# Minibinder design against a bacterial Toll/interleukin-1 receptor domain-containing protein

The target is a bacterial Toll/interleukin-1 receptor domain-containing protein.

Target sequence: MKPIDIFFSYSHRDEAMRDELAAHLSSLRRSGLIHEWHDRLIPAGESWKHAIDVHLEKAHLVLVLVSADFIASNYCYEIEMKRALERREAGQAHVVPIIVRACDWHQTPLGALQALPKDAKPVAEWQSRDAAWTDVARGIRAVVEGLARP

Starting binder: MTLKEKHEVELSKIFRLAKRAKKKGDKKAYEKYYKQALAFAKKYLGISEDDFNDIFVAFMALQ

The predicted pose of the binder on its target:
């Protein structure tokens, strides 16, 4: 079974949140269910833009860490999110919003999608941060296992 | 190759130096290359600091 290629889309202001989530996905990585793209396939003379574009274009699953900073970001919102949603509409990728901090995400195109954690409760509002990420990881596992089925 | 394309390749070289420093745990080199990349991007590519930071972390996260 080929691992699912994952792309993380997030504001730099949420980098710590992305790192916490990545740690909670270690079981999925160890079992071979998910794979993060490696830059060894990118020629040494390749631009940063092409390097990121290749990873986004190959991703089966795009995880979007949603916050007010993400929504305000020209790069994250207007480039990465738009392209991810185009690929979703074409049947080429799945997009999963992960609400990390309270924000007006229902007013964005992401509002049409089922978000994580449970009830779209922002990760930052959970009593236990690890419990929030455990819930998110369960949701991601369900999506990944559904993608692996024939 | 256009001048913009040459500048983007040059920025990418600095990004790769930062990534290598991060993998080695060399915090001083990482900070140095981050600052060099930011200055280069602002001067030669007109990229704002907020956009630059989003691009930078996206590139650093590539494996």
């Amino acid at each position: 079974m080929k691992p699912i290629d994952i792309f993380f889309s997030y504001s730099h202001r949420d980098e710590a949140m992305r790192d916490e989530l990545a740690a909670h996905l270690s079981s999925l990585r160890r079992s071979g269910l998910i794979h993060e793209w490696h830059d060894r396939l990118i020629p040494a003379g390749e631009s940063w833009k092409h390097a990121i574009d290749v990873h986004l274009e190959k991703a089966h699953l795009v995880l979007v860490l949603v916050s007010a900073d993400f929504i305000a970001s020209n790069y994250c919102y207007e480039i990465e999110m738009k392209r991810a949603l185009e690929r979703r509409e074409a049947g080429q990728a799945h997009v999963v919003p992960i609400i990390v901090r309270a924000c007006d995400w229902h007013q964005t195109p992401l509002g049409a999608l089922q978000a994580l954690p449970k009830d779209a409760k922002p990760v930052a509002e959970w009593q236990s941060r690890d419990a929030a990420w455990t819930d998110v990881a369960r949701g991601i596992r369900a999506v990944v296992e559904g993608l692996a089925r024939p | 190759m256009t001048l913009k394309e040459k500048h983007e390749v040059e920025l990418s070289k600095i990004f790769r130096l930062a990534k290598r420093a991060k993998k080695k745990g060399d915090k001083k080199a990482y900070e140095k290359y981050y600052k060099q990349a930011l200055a280069f991007a602002k001067k030669y590519l007109g990229i704002s600091e907020d956009d630059f930071n989003d691009i930078f972390v996206a590139f650093m996260a590539l494996q």

All structures here are modeled, and every effect on binding is a prediction, not a measurement.

## Round 1: Ala58 to Thr

Changing Ala58 to Thr, in the binder's third helix, raises predicted binding. Alanine only grazes the target's Ile52, Tyr75 and Glu80, whereas threonine rests against its Phe7 and Ile52. Binder Asp51 also gains a hydrogen bond to the backbone of target Tyr75. The small branched side chain probably fills space that alanine leaves empty. This variant becomes the working design.

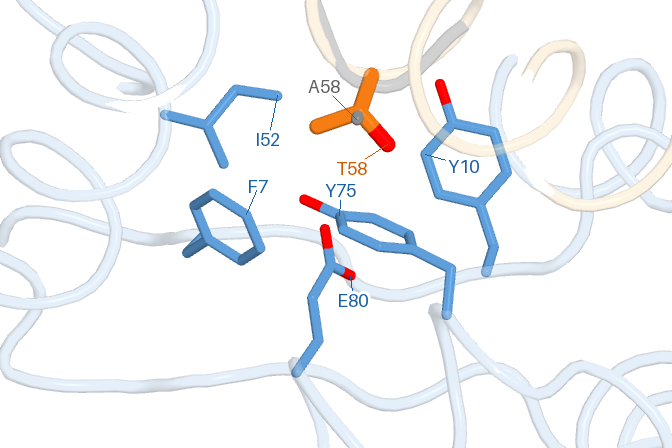
Ala58 to Thr near target Phe7, Ile52 and Glu80, with the old side chain gray, the new one orange and target residues blue. Dashes in these pictures mark polar contacts in a single prediction; a bond that most other predictions lack is treated as absent in the text.

## Round 2: Val57 to Thr and Thr58 to Lys

With Val57 to Thr and Thr58 to Lys in place, predicted binding is weaker than for the working design. Thr57 still touches the target's Tyr10, His12 and Glu15, but loses valine's backbone hydrogen bond to Tyr10. Lys58 bonds to that tyrosine's backbone and forms a salt bridge with target Glu80. Burying more polar groups may cost more than these bonds repay, though neither change can be blamed alone. Both are dropped.

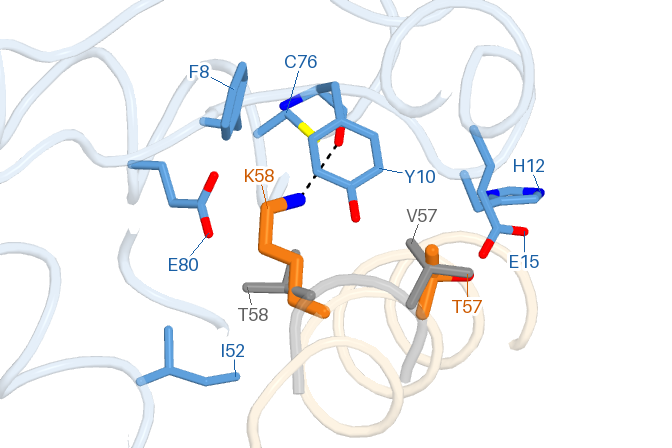
Val57 to Thr and Thr58 to Lys, with target Tyr10, His12, Glu15, Ile52 and Glu80.

## Round 3: Leu62 to Gln

The change of Leu62 to Gln, in the binder's tail, is predicted to be strongly destabilizing for binding. Leucine lies against the target's Ala51, Ile52 and His55, while the glutamine variant cannot be placed reliably on the target. A polar amide likely suits this largely nonpolar patch poorly. Leu62 stays.

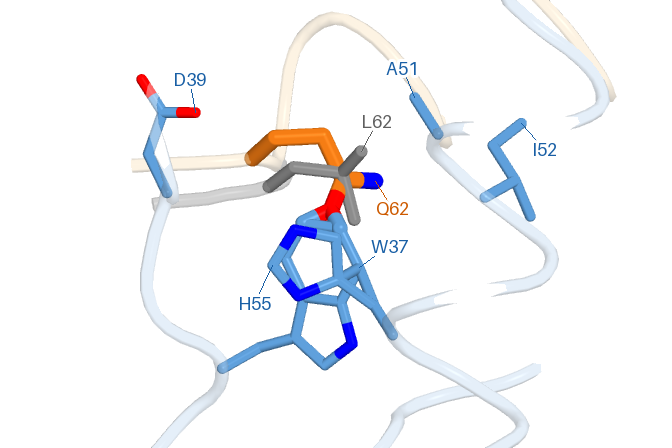
Leu62 to Gln, with target Ala51, Ile52 and His55.

## Round 4: Arg16 to His

If Arg16 goes to His, in the binder's first helix, the variant is expected to roughly match the working design. Both residues hydrogen-bond to the backbone of target Glu46, and histidine also touches the target's Ala44 and Gly45. Keeping that bond may matter more than keeping a full positive charge. Arg16 is retained.

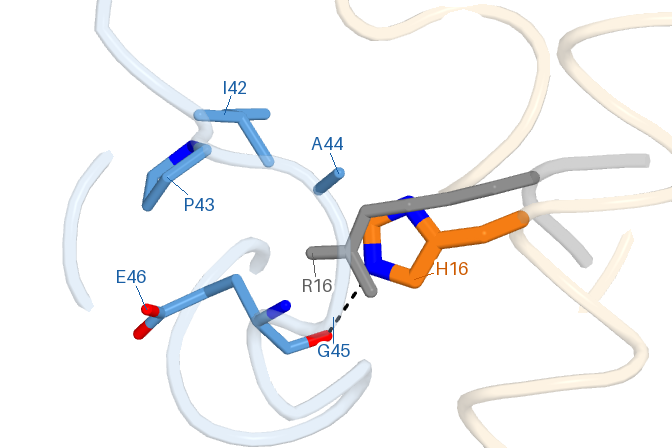
Arg16 to His, with target Ala44, Gly45 and Glu46.

## Round 5: Val57 to Ile

Val57 to Ile is flagged for a predicted loss of affinity. Isoleucine still meets the target's Tyr10 and His12, but loses the Glu15 contact and the backbone hydrogen bond to Tyr10, despite new bonds elsewhere. That backbone bond also disappears in the Thr57 variant, suggesting that valine's size and nonpolar character together seat the helix. Val57 stays.

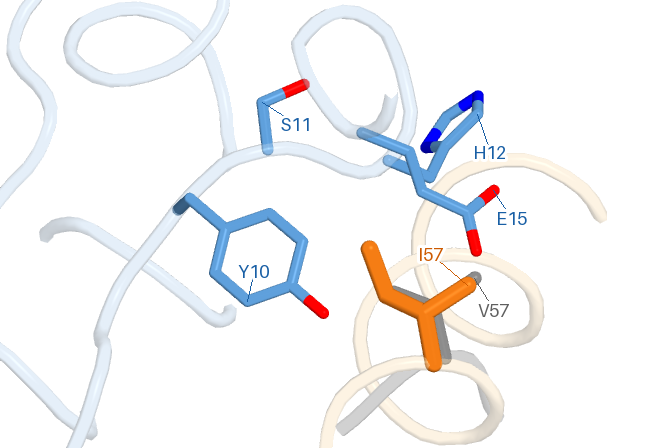
Val57 to Ile, with target Tyr10, His12 and Glu15.

## Round 6: Glu8 to Trp

With Glu8 changed to Trp, the binder's modeled hold on the target loosens sharply. Glutamate, in the first helix, forms a salt bridge with target Lys49, and the tryptophan variant has no dependable bound arrangement. Losing the charge, adding a bulky ring, or both could be responsible. The change is discarded.

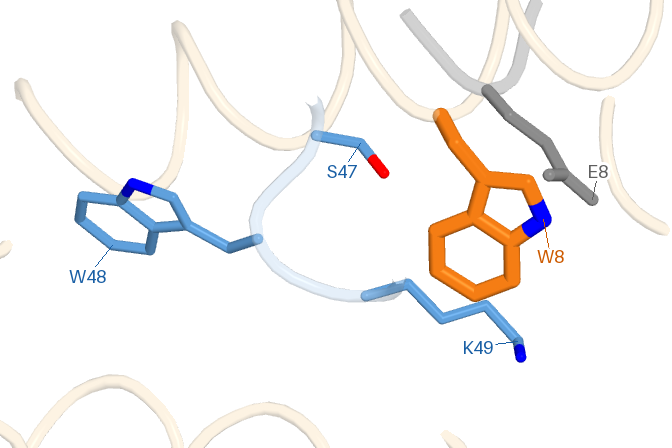
Glu8 to Trp, with target Ser47, Trp48 and Lys49.

## Round 7: Lys23 to Tyr

Changing Lys23 to Tyr raises binding in the model. Lysine has no lasting contact with the target, whereas tyrosine lies along its Trp37, His38 and Asp39. Elsewhere, binder Thr58 gains a hydrogen bond to target Glu80, binder Phe59 trades target Ala51 for Ile42, and binder Asp51 loses its bond to target Tyr75. The broad ring plausibly extends the interface onto this loop. Tyr23 joins Thr58 in the working design.

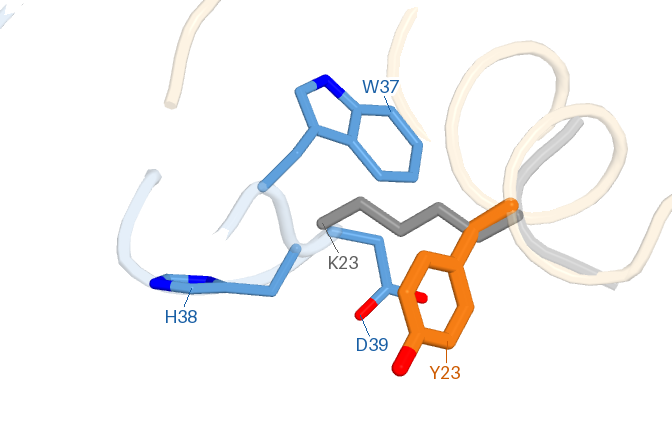
Lys23 to Tyr, with the old binder laid onto the new pose beside target Trp37, His38 and Asp39.

## Round 8: Ser12 to Arg

With Ser12 to Arg in place, predicted binding is far weaker than for the working design. Serine, in the first helix, nestles against the target's Ser47 and Trp48 and hydrogen-bonds to the Trp48 backbone. The arginine variant finds no trustworthy placement, probably because so close an approach leaves no room for a long, charged side chain. Ser12 stays.

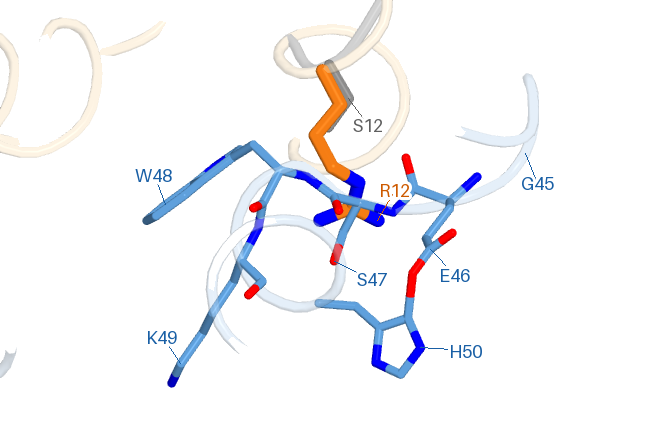
Ser12 to Arg, with the variant laid onto the earlier design's pose near target Ser47, Trp48 and Lys49.

## Round 9: Phe15 to Leu

For Phe15 to Leu, the computed verdict is strongly destabilizing for binding. Either side chain touches target Trp48 from the first helix, but with leucine the binder's Thr58, Ala61 and Leu62 lose packing against the target's Glu80, Tyr10 and Phe7, respectively. The aromatic ring may both cover the tryptophan better and brace the rest of the interface. Phe15 is kept.

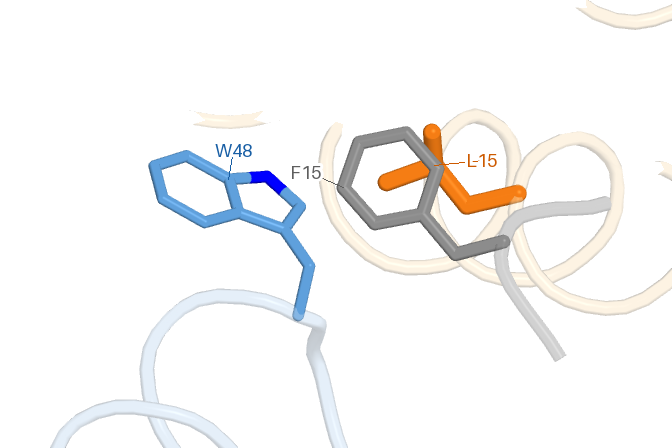
Phe15 to Leu, beside target Trp48.

## Round 10: Lys35 to Arg

If Lys35 goes to Arg, predicted binding stays about level with the working design. Neither residue keeps up a contact with the target from this spot in the binder's second helix, and the charge is unchanged, so little effect is unsurprising. Lys35 remains.

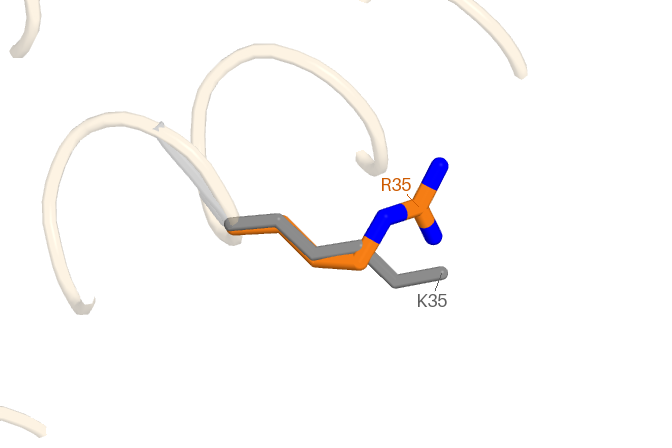
Lys35 to Arg, with no target residue close enough to be drawn.

## Round 11: Ala61 to Ile

Ala61 to Ile is flagged as making little difference to predicted affinity. At the end of the third helix, isoleucine keeps alanine's contact with target Tyr10 and adds the target's Phe8 and Arg18. However, binder Thr58, Leu62 and Gln63 each give up a contact, so gains and losses may cancel. The change is not adopted.

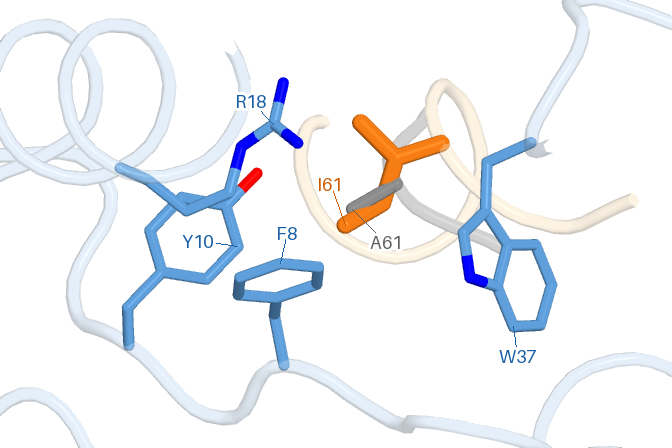
Ala61 to Ile, with target Phe8, Tyr10 and Arg18.

## Round 12: Lys19 to Met

With Lys19 changed to Met, the binder's predicted grip loosens. Lysine, in the first helix, only brushes the target's Asp39 and Ile42 in the working design, although it forms a salt bridge with Asp39 in the starting one. Methionine makes no persistent contact, and binder Gln63 loses its bonds to target Ile6 and His35. A positive charge near Asp39 may help even without a tight pairing. Lys19 stays.

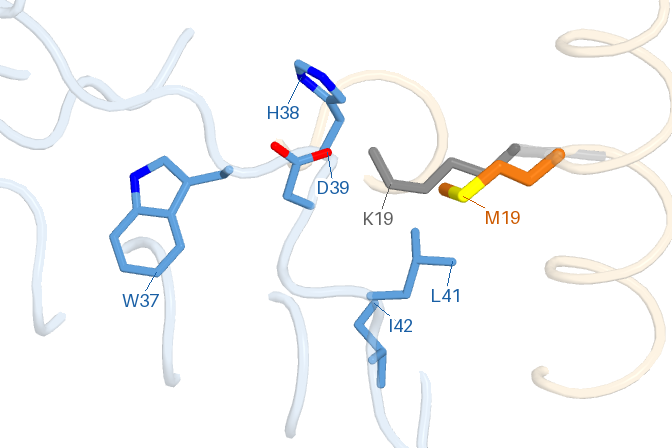
Lys19 to Met, with target Asp39, Leu41 and Ile42.

## Round 13: Gln63 to Arg

Changing the binder's terminal Gln63 to Arg lowers binding in the model. Glutamine hydrogen-bonds to the backbones of target Ile6 and His35, and its own backbone bonds to target His55. Arginine exchanges these for a salt bridge with the target's Glu36 and contact with its Trp37, while nearby binder residues lose packing. An exposed charge pair seems a poor substitute for the amide's anchoring. Gln63 is kept.

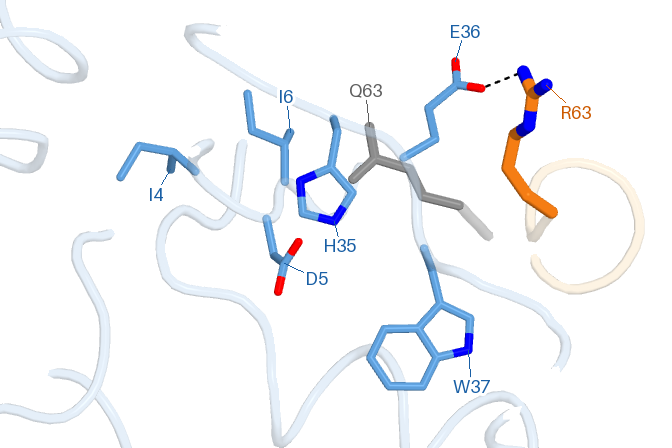
Gln63 to Arg, with target Ile6, His35, Glu36 and Trp37.

## Round 14: Thr58 to Leu

With Thr58 to Leu in place, computed binding is far weaker than for the working design. Threonine touches the target's Phe7 and Ile52 and hydrogen-bonds to its Glu80. Leucine instead meets target Tyr10 and Tyr75, and the binder's tail loses contacts too. Alongside the alanine and lysine variants, this suggests a site that favors modest bulk, perhaps helped by a hydroxyl. Thr58 stays.

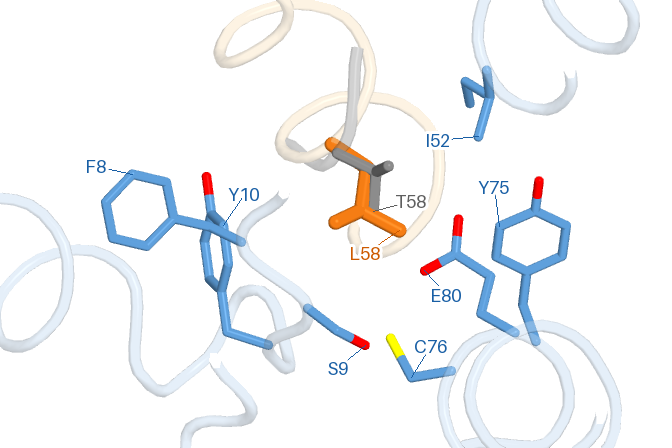
Thr58 to Leu, with target Tyr10, Ile52, Tyr75 and Glu80.

## Round 15: Leu11 to Tyr

The change of Leu11 to Tyr, in the first helix, is predicted to destabilize binding. Both side chains lean on target Trp48, so the contacts do not explain the loss. The larger, more polar ring may simply fit less well. Leu11 remains.

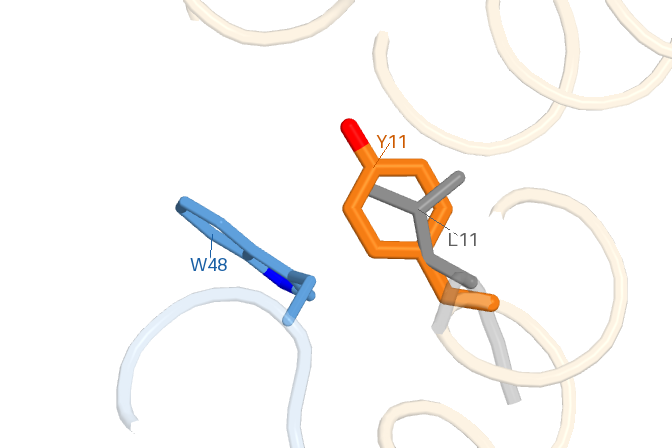
Leu11 to Tyr, beside target Trp48.

## Round 16: Ile47 to Leu

If Ile47 goes to Leu, the working design is expected to be roughly matched. From the loop before the binder's third helix, isoleucine only skims target Trp48, and leucine has no regular contact. Losing so marginal a touch appears to cost little. Ile47 is retained.

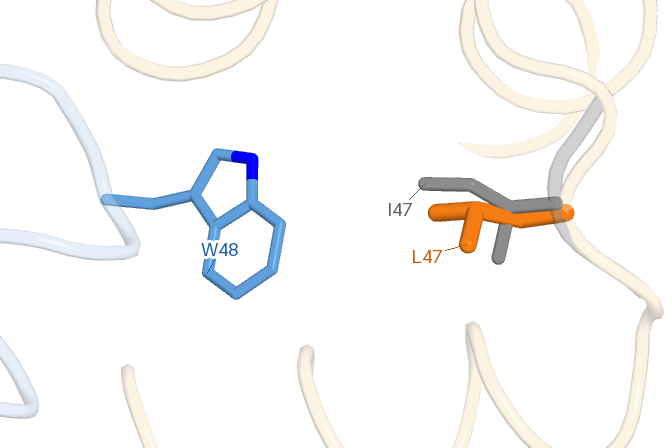
Ile47 to Leu, near target Trp48.

## Round 17: Asp50 to Glu and Ala61 to Asn

Asp50 to Glu and Ala61 to Asn, both in the third helix, are flagged together for a predicted affinity gain. Glu50 preserves the salt bridge with target Arg13. Where alanine only touches target Tyr10, Asn61 hydrogen-bonds to the target's Tyr10 and Glu15 and lies against its Arg18. Binder Thr58 loses its contacts with target Phe7 and Glu80, while binder Phe59 regains target Ala51. An amide may suit these polar neighbors better than isoleucine does, but neither change is tested alone, so the credit belongs to the pair. Both are carried forward.

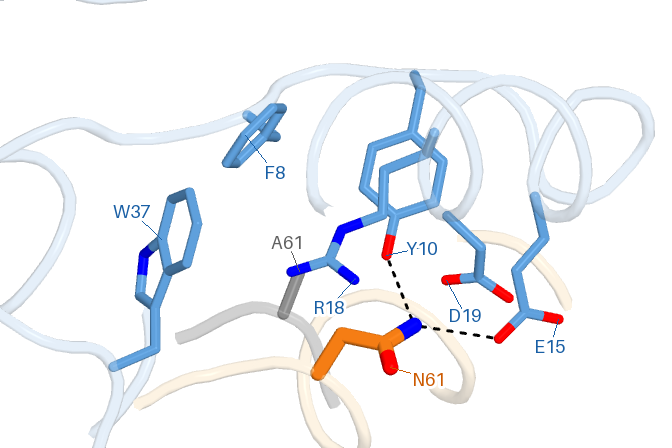
Ala61 to Asn, with target Tyr10, Glu15 and Arg18.

## The final design

The best design overall carries Lys23 to Tyr, Asp50 to Glu, Thr58 and Asn61, the last two replacing alanines. It is predicted to bind far better than the starting binder, and its interface is modeled with confidence.

Final sequence: MTLKEKHEVELSKIFRLAKRAKYKGDKKAYEKYYKQALAFAKKYLGISEEDFNDIFVTFMNLQ

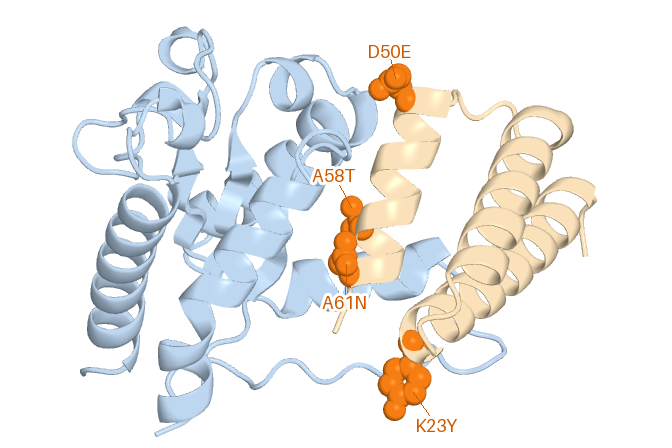
The final complex, with the target pale blue, the binder pale orange and side chains that differ from the start as orange spheres.

## What the target wants from a binder

The predictions favor nonpolar cover for target Trp48 and the neighboring Ala51 and Ile52, supplied by binder Leu11, Phe15, Ile55, Phe59 and Leu62. Position 15 does better with an aromatic ring, and positions 11 and 62 with leucine. Beside Trp48, the binder needs a small side chain such as serine at 12, and glutamate is preferred to tryptophan at 8.

Along the third helix, close fit is favored: valine at 57 against target Tyr10, and threonine at 58 against target Ile52. Polar partners surround them, with an acid at 50 for target Arg13, Asp54 for target His12 and Ser73, and Asn61 for target Tyr10 and Glu15. Asp54, Ile55 and Phe59 are never varied, so their roles rest on contacts alone.

At the edges, the models favor tyrosine at 23 and lysine at 19 near target Asp39, a hydrogen-bond donor at 16 for the target Glu46 backbone, and glutamine at 63. Conservative swaps at 35 and 47 matter little.

The predictions argue against extra bulk at 11, 12, 57 and 58, against a polar residue at 62, and against trading an existing fit for a new salt bridge, since both variants that do so have weaker predicted binding.